A flat patch that mixes large aromatic rings with small, polar loop residues sets a binder two tasks at once. The rings offer plenty of surface to cover, but the loops and the exposed backbone beside them want hydrogen-bonding partners, and a side chain that suits one neighbor may offend the next. The target here is profilin from the rotifer Brachionus, a member of a family of small proteins best known for binding actin. The binder is a nanobody, a single antibody domain that reaches its target mainly through three loops, CDR1, CDR2 and CDR3. Everything below, structures and outcomes alike, is computed by a structure prediction model; none of it has been tested in the lab.

Target, profilin: MSWQGYVETLMATKSLTACGIFGHDGSVWATSQGFPMTAESIRQVVSSTLDSSKAASGVTVGNERYILVRGDPGVSVVLKKGQSGIVACRSAQCCIIALHDQTIKSEIALTHVGKIIDYLTKHGY

Starting nanobody: QVQLQESGGGLVQAGGSLRLSCAASGSISSDNTRTWYRQAPGKQREWVATMLSNGGTFYASSVEGRFTLSRDNAKNTVYLQMNSLKPEDTAVYYCNLRWNIRSYWGQGTQVTVSS

Residues are numbered sequentially along each chain. In the starting model, the nanobody's CDR3 lies near the target's Trp3, Trp29 and Tyr125. Arg98 rests against both tryptophans, Asn100 and Ile101 make backbone hydrogen bonds to Trp3 and Tyr125, and Ile101 also covers Tyr125. In CDR1, Asp31 hydrogen-bonds to Ser2 and Thr33 to the backbone of Trp29. In CDR2, Thr50 hydrogen-bonds to the backbone of Val28, while Leu52 and Phe58 cover the strand around Thr31. The framework residues Tyr37 and Trp47 reach Ser27 and its neighbors. Each step below is judged against the running best, which at first is this design.

The first step is Arg98→Lys in CDR3. Predicted binding is about the same, so the starting design stays. Lys98 still lies against Trp3 and Trp29, probably because it keeps the positive charge and much of the length. Around it, Ile101 now touches Trp3 and Tyr6, while Asn100 loses its hydrogen bond to Trp3 and Thr33 its contact with Trp29.

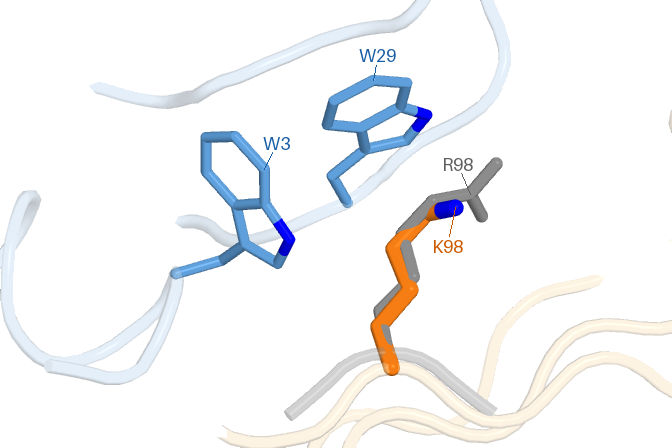
Arg98→Lys beside the target's Trp3 and Trp29, with the old side chain in gray, the new one in orange and the target's residues in blue. These views use one predicted model apiece and draw its polar contacts as dashes; only those that persist from model to model count as bonds in the text.

The next substitution at this position is Arg98→Trp. It is predicted to bind far worse and is dropped. Arg98 had spanned Trp3 and Trp29; with Trp98 the model finds no reliable placement for the binder. A likely reason is that the bulky ring brings no positive charge to set against the two tryptophans.

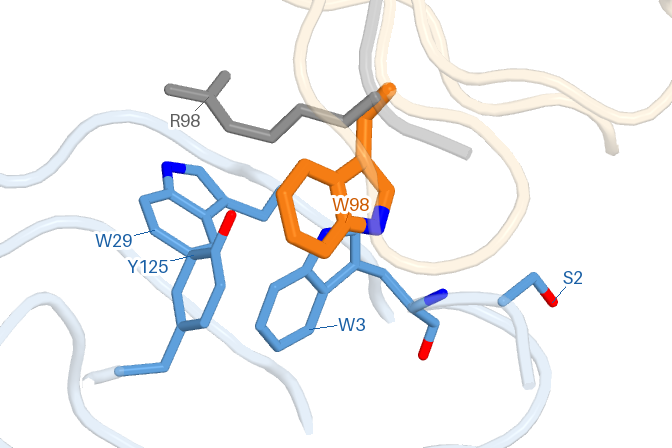
Arg98→Trp, laid onto the earlier design's pose, near the target's Ser2, Trp3, Trp29 and Tyr125.

In CDR2, the substitution is Thr50→Asn. This one is predicted to bind worse, and Thr50 stays. Asn50 keeps both the hydrogen bond to the backbone of Val28 and the contact with that residue, so the key interaction is not what was lost. Asn is larger, though, and may crowd its surroundings: Trp47 moves its contact from Val28 to Gly26, and Leu52 picks up Val28.

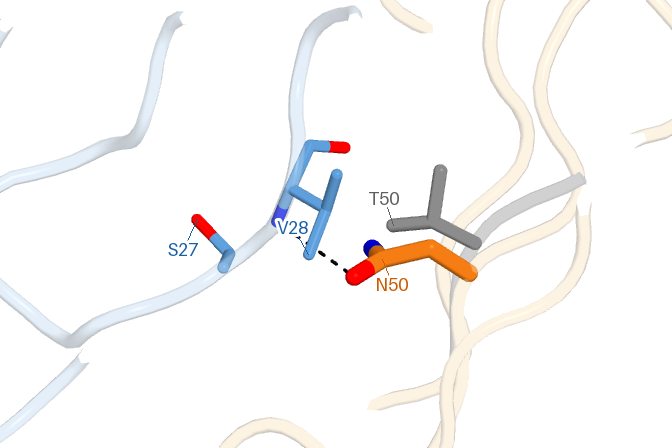
Thr50→Asn beside the target's Ser27 and Val28.

Thr50→Leu tries a greasy side chain in the same place. Predicted binding is far weaker, and the running best is unchanged. Thr50 had used its side chain to hydrogen-bond to the backbone of Val28. Leu cannot do that, which probably contributes to the loss of any dependable pose.

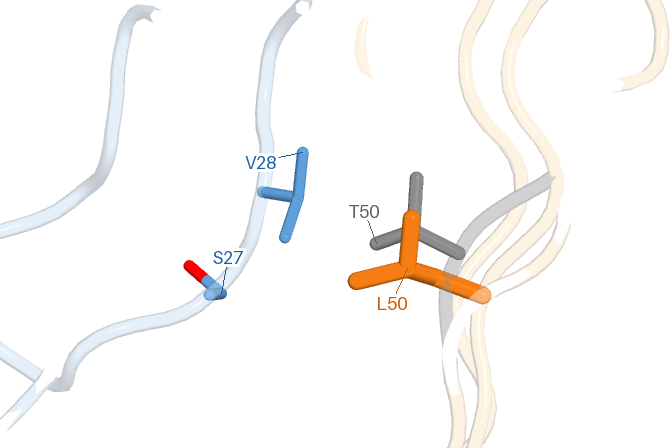
Thr50→Leu beside the target's Ser27 and Val28.

Asp31→Arg reverses a charge in CDR1. The variant is predicted to bind worse and is not kept. Asp31 had hydrogen-bonded to Ser2; Arg31 gives that up and forms a salt bridge with the target's Glu8 instead, while Ile101 gains contact with Trp3. The new charge pair evidently doesn't make up for the change, though the contacts alone don't show why.

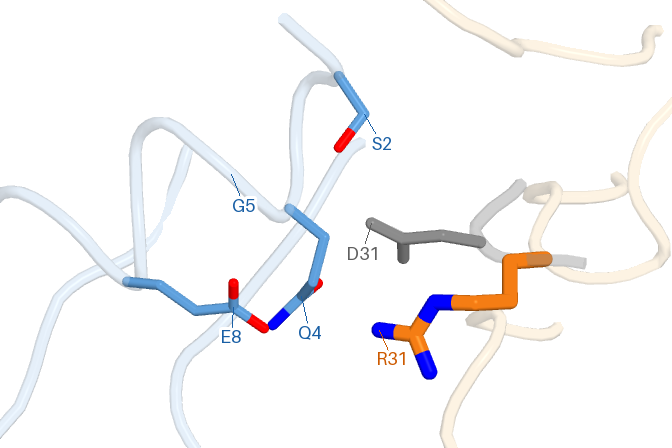
Asp31→Arg near the target's Ser2, Gln4, Gly5 and Glu8.

Two substitutions arrive together in Asn54→Leu/Trp99→Gly, one in CDR2 and one in CDR3. The pair is predicted to bind far worse, and neither is carried forward. Asn54 had only light contact with Gln4, Thr31 and Gln33, and Leu54 keeps just the last. Trp99 had grazed Met1 and Ser2; Gly99 grazes Ser2 and Trp3. Ile101 gains Trp3 while Thr33 loses Trp29. Such small shifts don't account for so large a drop, and the two effects can't be separated.

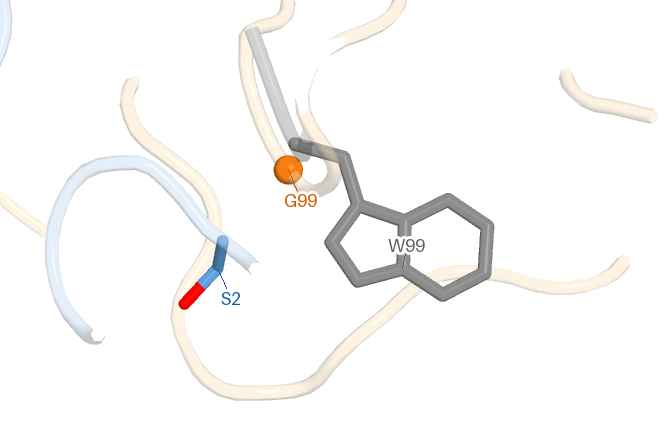
Trp99→Gly, from the paired substitution, near the target's Ser2.

Arg98→Leu returns to CDR3 with a side chain that is greasy but not aromatic. Predicted binding is again far weaker, and Arg98 remains. The contacts with Trp3 and Trp29 are no longer placed with any confidence. Leu is shorter than Arg and uncharged, and the missing charge is the plausible culprit.

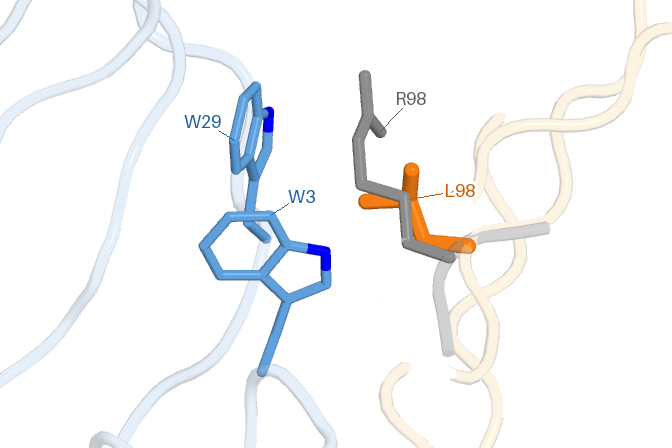
Arg98→Leu beside the target's Trp3 and Trp29.

Thr33→Ser/Trp99→Leu trims one residue in CDR1 and one in CDR3. This pair is predicted to bind better, and both substitutions are carried forward in a new running best. The contacts don't readily explain it. Ser33 only skims Trp29, without Thr33's hydrogen bond to its backbone, and Leu99 has no lasting contact. Asn100 and Ile101 also lose their backbone hydrogen bonds, though Ile101 now covers Trp3 as well as Tyr125. Which substitution helps, or whether both do, stays open.

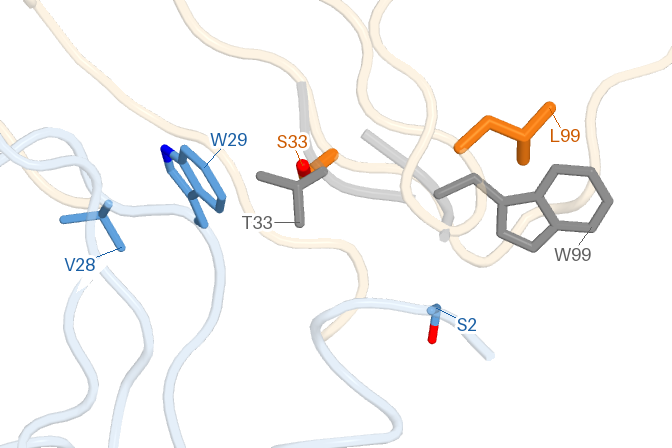
Thr33→Ser/Trp99→Leu near the target's Ser2, Val28 and Trp29.

On this new background comes Thr50→Asn/Leu52→Tyr, both in CDR2. The double variant is predicted to bind far worse and is set aside. Thr50 had held the backbone of Val28 and Leu52 had covered Ala30 and Thr31; neither replacement is placed reliably. Asn50 alone was a milder setback on the starting design, so the larger Tyr52 may add to the harm, but it hasn't been isolated.

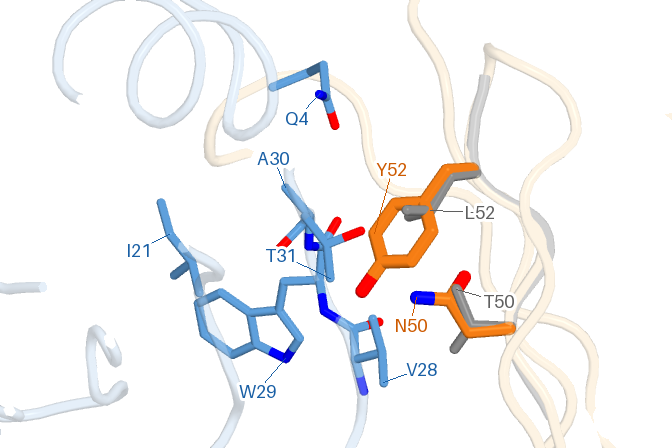
Thr50→Asn/Leu52→Tyr, laid onto the earlier design's pose, near the target's Gln4, Ile21, Val28, Trp29, Ala30 and Thr31.

Arg98→Tyr offers an aromatic ring with a polar hydroxyl. It is predicted to bind far worse, and Arg98 stays. The contacts with Trp3 and Trp29 can't be placed dependably. Like Trp and Leu before it, Tyr lacks the positive charge, which fits the idea that charge matters here.

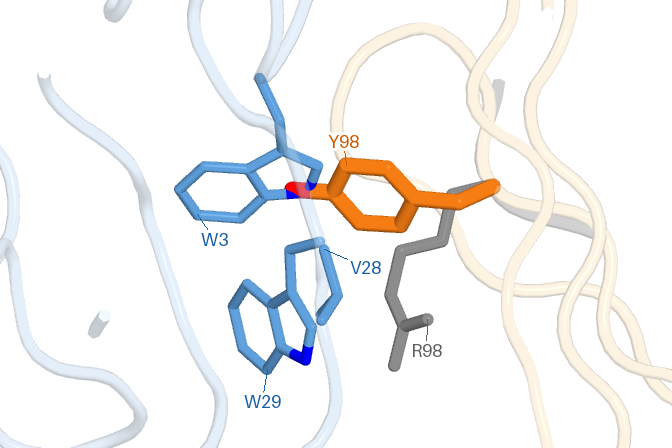
Arg98→Tyr, laid onto the earlier design's pose, near the target's Trp3, Val28 and Trp29.

Asn54→Asp/Ile101→Ser changes CDR2 and CDR3 together. Predicted binding is far weaker, and neither is kept. Asn54 had made only slight contact, whereas Ile101 had covered Trp3 and Tyr125. Small, polar Ser offers those rings much less greasy surface, a likely part of the problem, though Asp54 may share the blame.

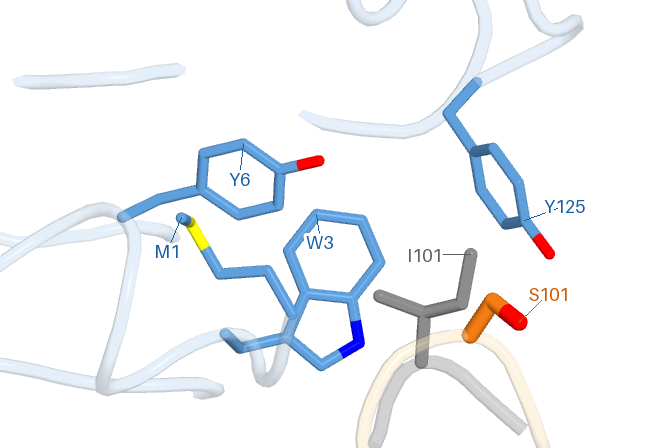
Ile101→Ser, from the paired substitution, laid onto the earlier design's pose, near the target's Met1, Trp3, Tyr6 and Tyr125.

Thr35→Trp/Arg98→Leu joins a CDR1 substitution to one in CDR3. The result is predicted to bind far worse and goes no further. The nanobody moves to another part of profilin, where Trp35 contacts Thr111, Gly114 and Lys115 and Leu98 also meets Lys115. Thr35 had merely grazed Val28. Leu98 alone did badly on the starting design, so the share due to Trp35 is unknown.

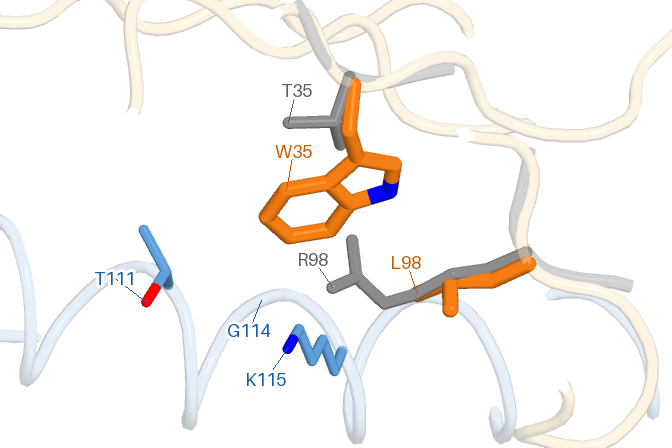
Thr35→Trp/Arg98→Leu in the new pose, with the old binder laid over it, near the target's Thr111, Gly114 and Lys115.

Ile101→Thr is a single substitution in CDR3. It is predicted to bind worse, so Ile101 is retained. Thr101 still covers Trp3 and Tyr125 and even gains a hydrogen bond to Tyr125. The extra bond doesn't rescue it, perhaps because Thr is smaller and less greasy than Ile.

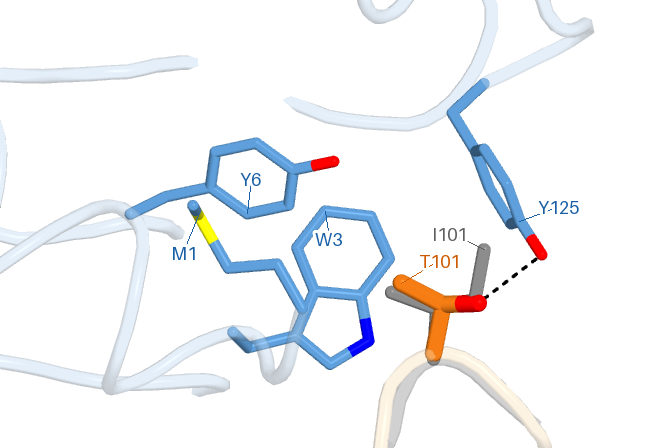
Ile101→Thr near the target's Met1, Trp3, Tyr6 and Tyr125.

Thr50→Val/Ile101→Tyr pairs CDR2 with CDR3. Predicted binding is far weaker, and the running best holds. Val is close to Thr in size but can't hydrogen-bond to the backbone of Val28 through its side chain, a plausible cost. Tyr101 is much bulkier than the Ile that had covered Trp3 and Tyr125. Neither new residue settles, and their effects can't be told apart.

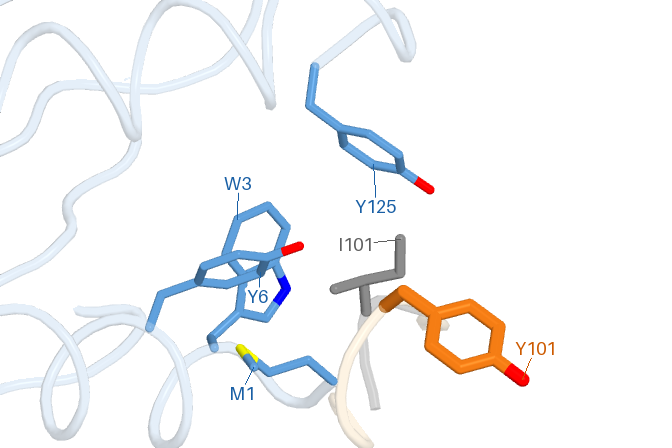
Ile101→Tyr, from the paired substitution, laid onto the earlier design's pose, near the target's Met1, Trp3, Tyr6 and Tyr125.

Leu52→Tyr/Ile101→Gly enlarges one contact residue and strips another. The pair is predicted to bind far worse and is dropped. Leu52 had covered Ala30 and Thr31, and Ile101 had covered Trp3 and Tyr125; no trustworthy contact replaces either. Gly has no side chain to cover those rings, which probably hurts, but Tyr52 may too.

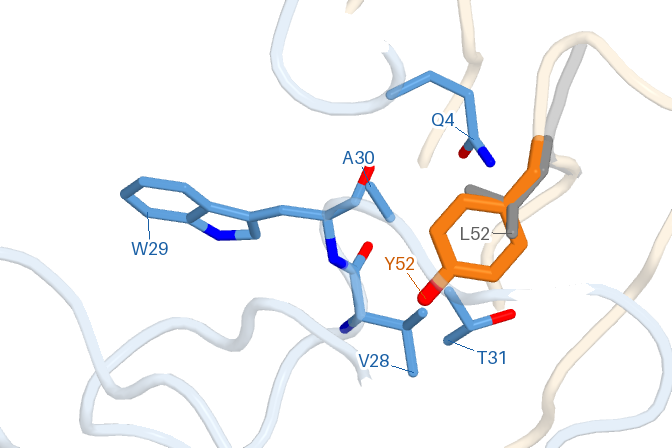
Leu52→Tyr, from the paired substitution, laid onto the earlier design's pose, near the target's Gln4, Val28, Trp29, Ala30 and Thr31.

Asp31→Thr/Ser53→Thr alters CDR1 and CDR2. Predicted binding is far weaker, and both original residues stay. Asp31 had hydrogen-bonded to Ser2 and Ser53 had grazed Gln4; neither Thr keeps a steady contact. Losing the acid's bond to Ser2 may matter most, but the pair doesn't prove it.

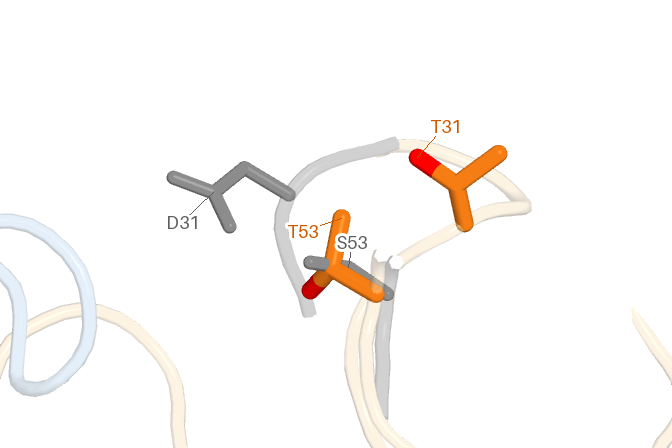
Asp31→Thr/Ser53→Thr in the new pose, with the old binder laid over it and no target residue close enough to be drawn.

Arg98→Lys now comes up again, this time alongside Ser33 and Leu99. It is predicted to bind better, and Lys98 joins them in the running best. Lys98 keeps Arg98's contacts with Trp3 and Trp29, and Ile101 gains a backbone hydrogen bond to Trp3, which may help. The same swap made no real difference on the starting design, so its value seems to depend on the background.

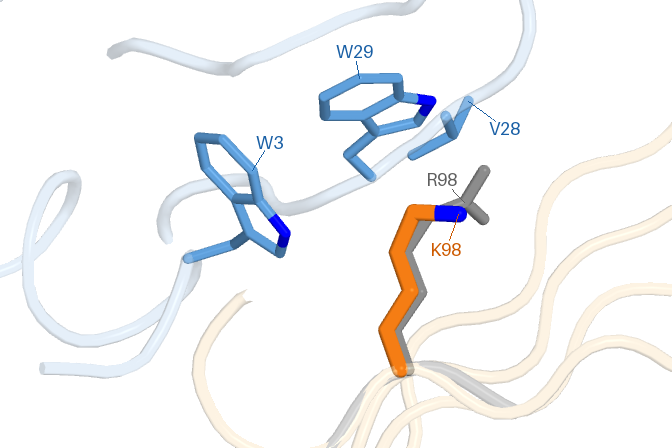
Arg98→Lys near the target's Trp3, Val28 and Trp29.

The best design overall therefore carries Thr33→Ser, Trp99→Leu and Arg98→Lys, and is predicted to bind far better than the starting nanobody.

Final nanobody: QVQLQESGGGLVQAGGSLRLSCAASGSISSDNSRTWYRQAPGKQREWVATMLSNGGTFYASSVEGRFTLSRDNAKNTVYLQMNSLKPEDTAVYYCNLKLNIRSYWGQGTQVTVSS

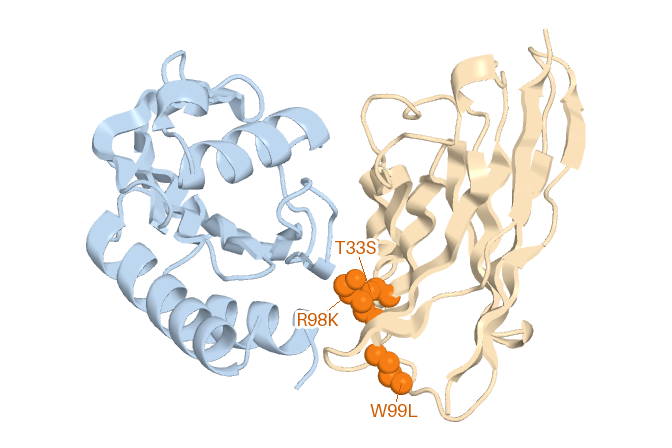
The whole final complex, with profilin in pale blue, the nanobody in pale orange and the side chains that differ from the start as orange spheres.

What does this face of profilin want from a binder? Beside Trp3 and Trp29, the predictions favor a long, positively charged side chain at position 98: Arg or Lys, with Lys ahead once Ser33 and Leu99 are present. Trp, Tyr and Leu there all do badly. Against Trp3 and Tyr125, position 101 favors the greasy, mid-sized Ile. Thr is worse by itself, while Ser, Gly and Tyr fail only in pairs, so their own costs are less certain.

At the backbone of Val28, position 50 favors Thr, small and able to hydrogen-bond. Asn keeps the bond but is still worse, Leu is far worse, and Val fails in a pair. Near Ser2, Asp31 is the safest choice: Arg is worse, and Thr fails alongside a second change. Leu52 covers the strand at Ala30 and Thr31, and Tyr there appears only in failed pairs. Tyr37, Trp47 and Phe58 also line the interface but were never varied, so keeping them is a matter of caution. Ser33 and Leu99 are favored together, for reasons the contacts leave unclear. The broad lesson is to match charge, grease and hydrogen bonding to each neighbor, and not to assume that a bigger side chain or an added bond will improve the predicted fit.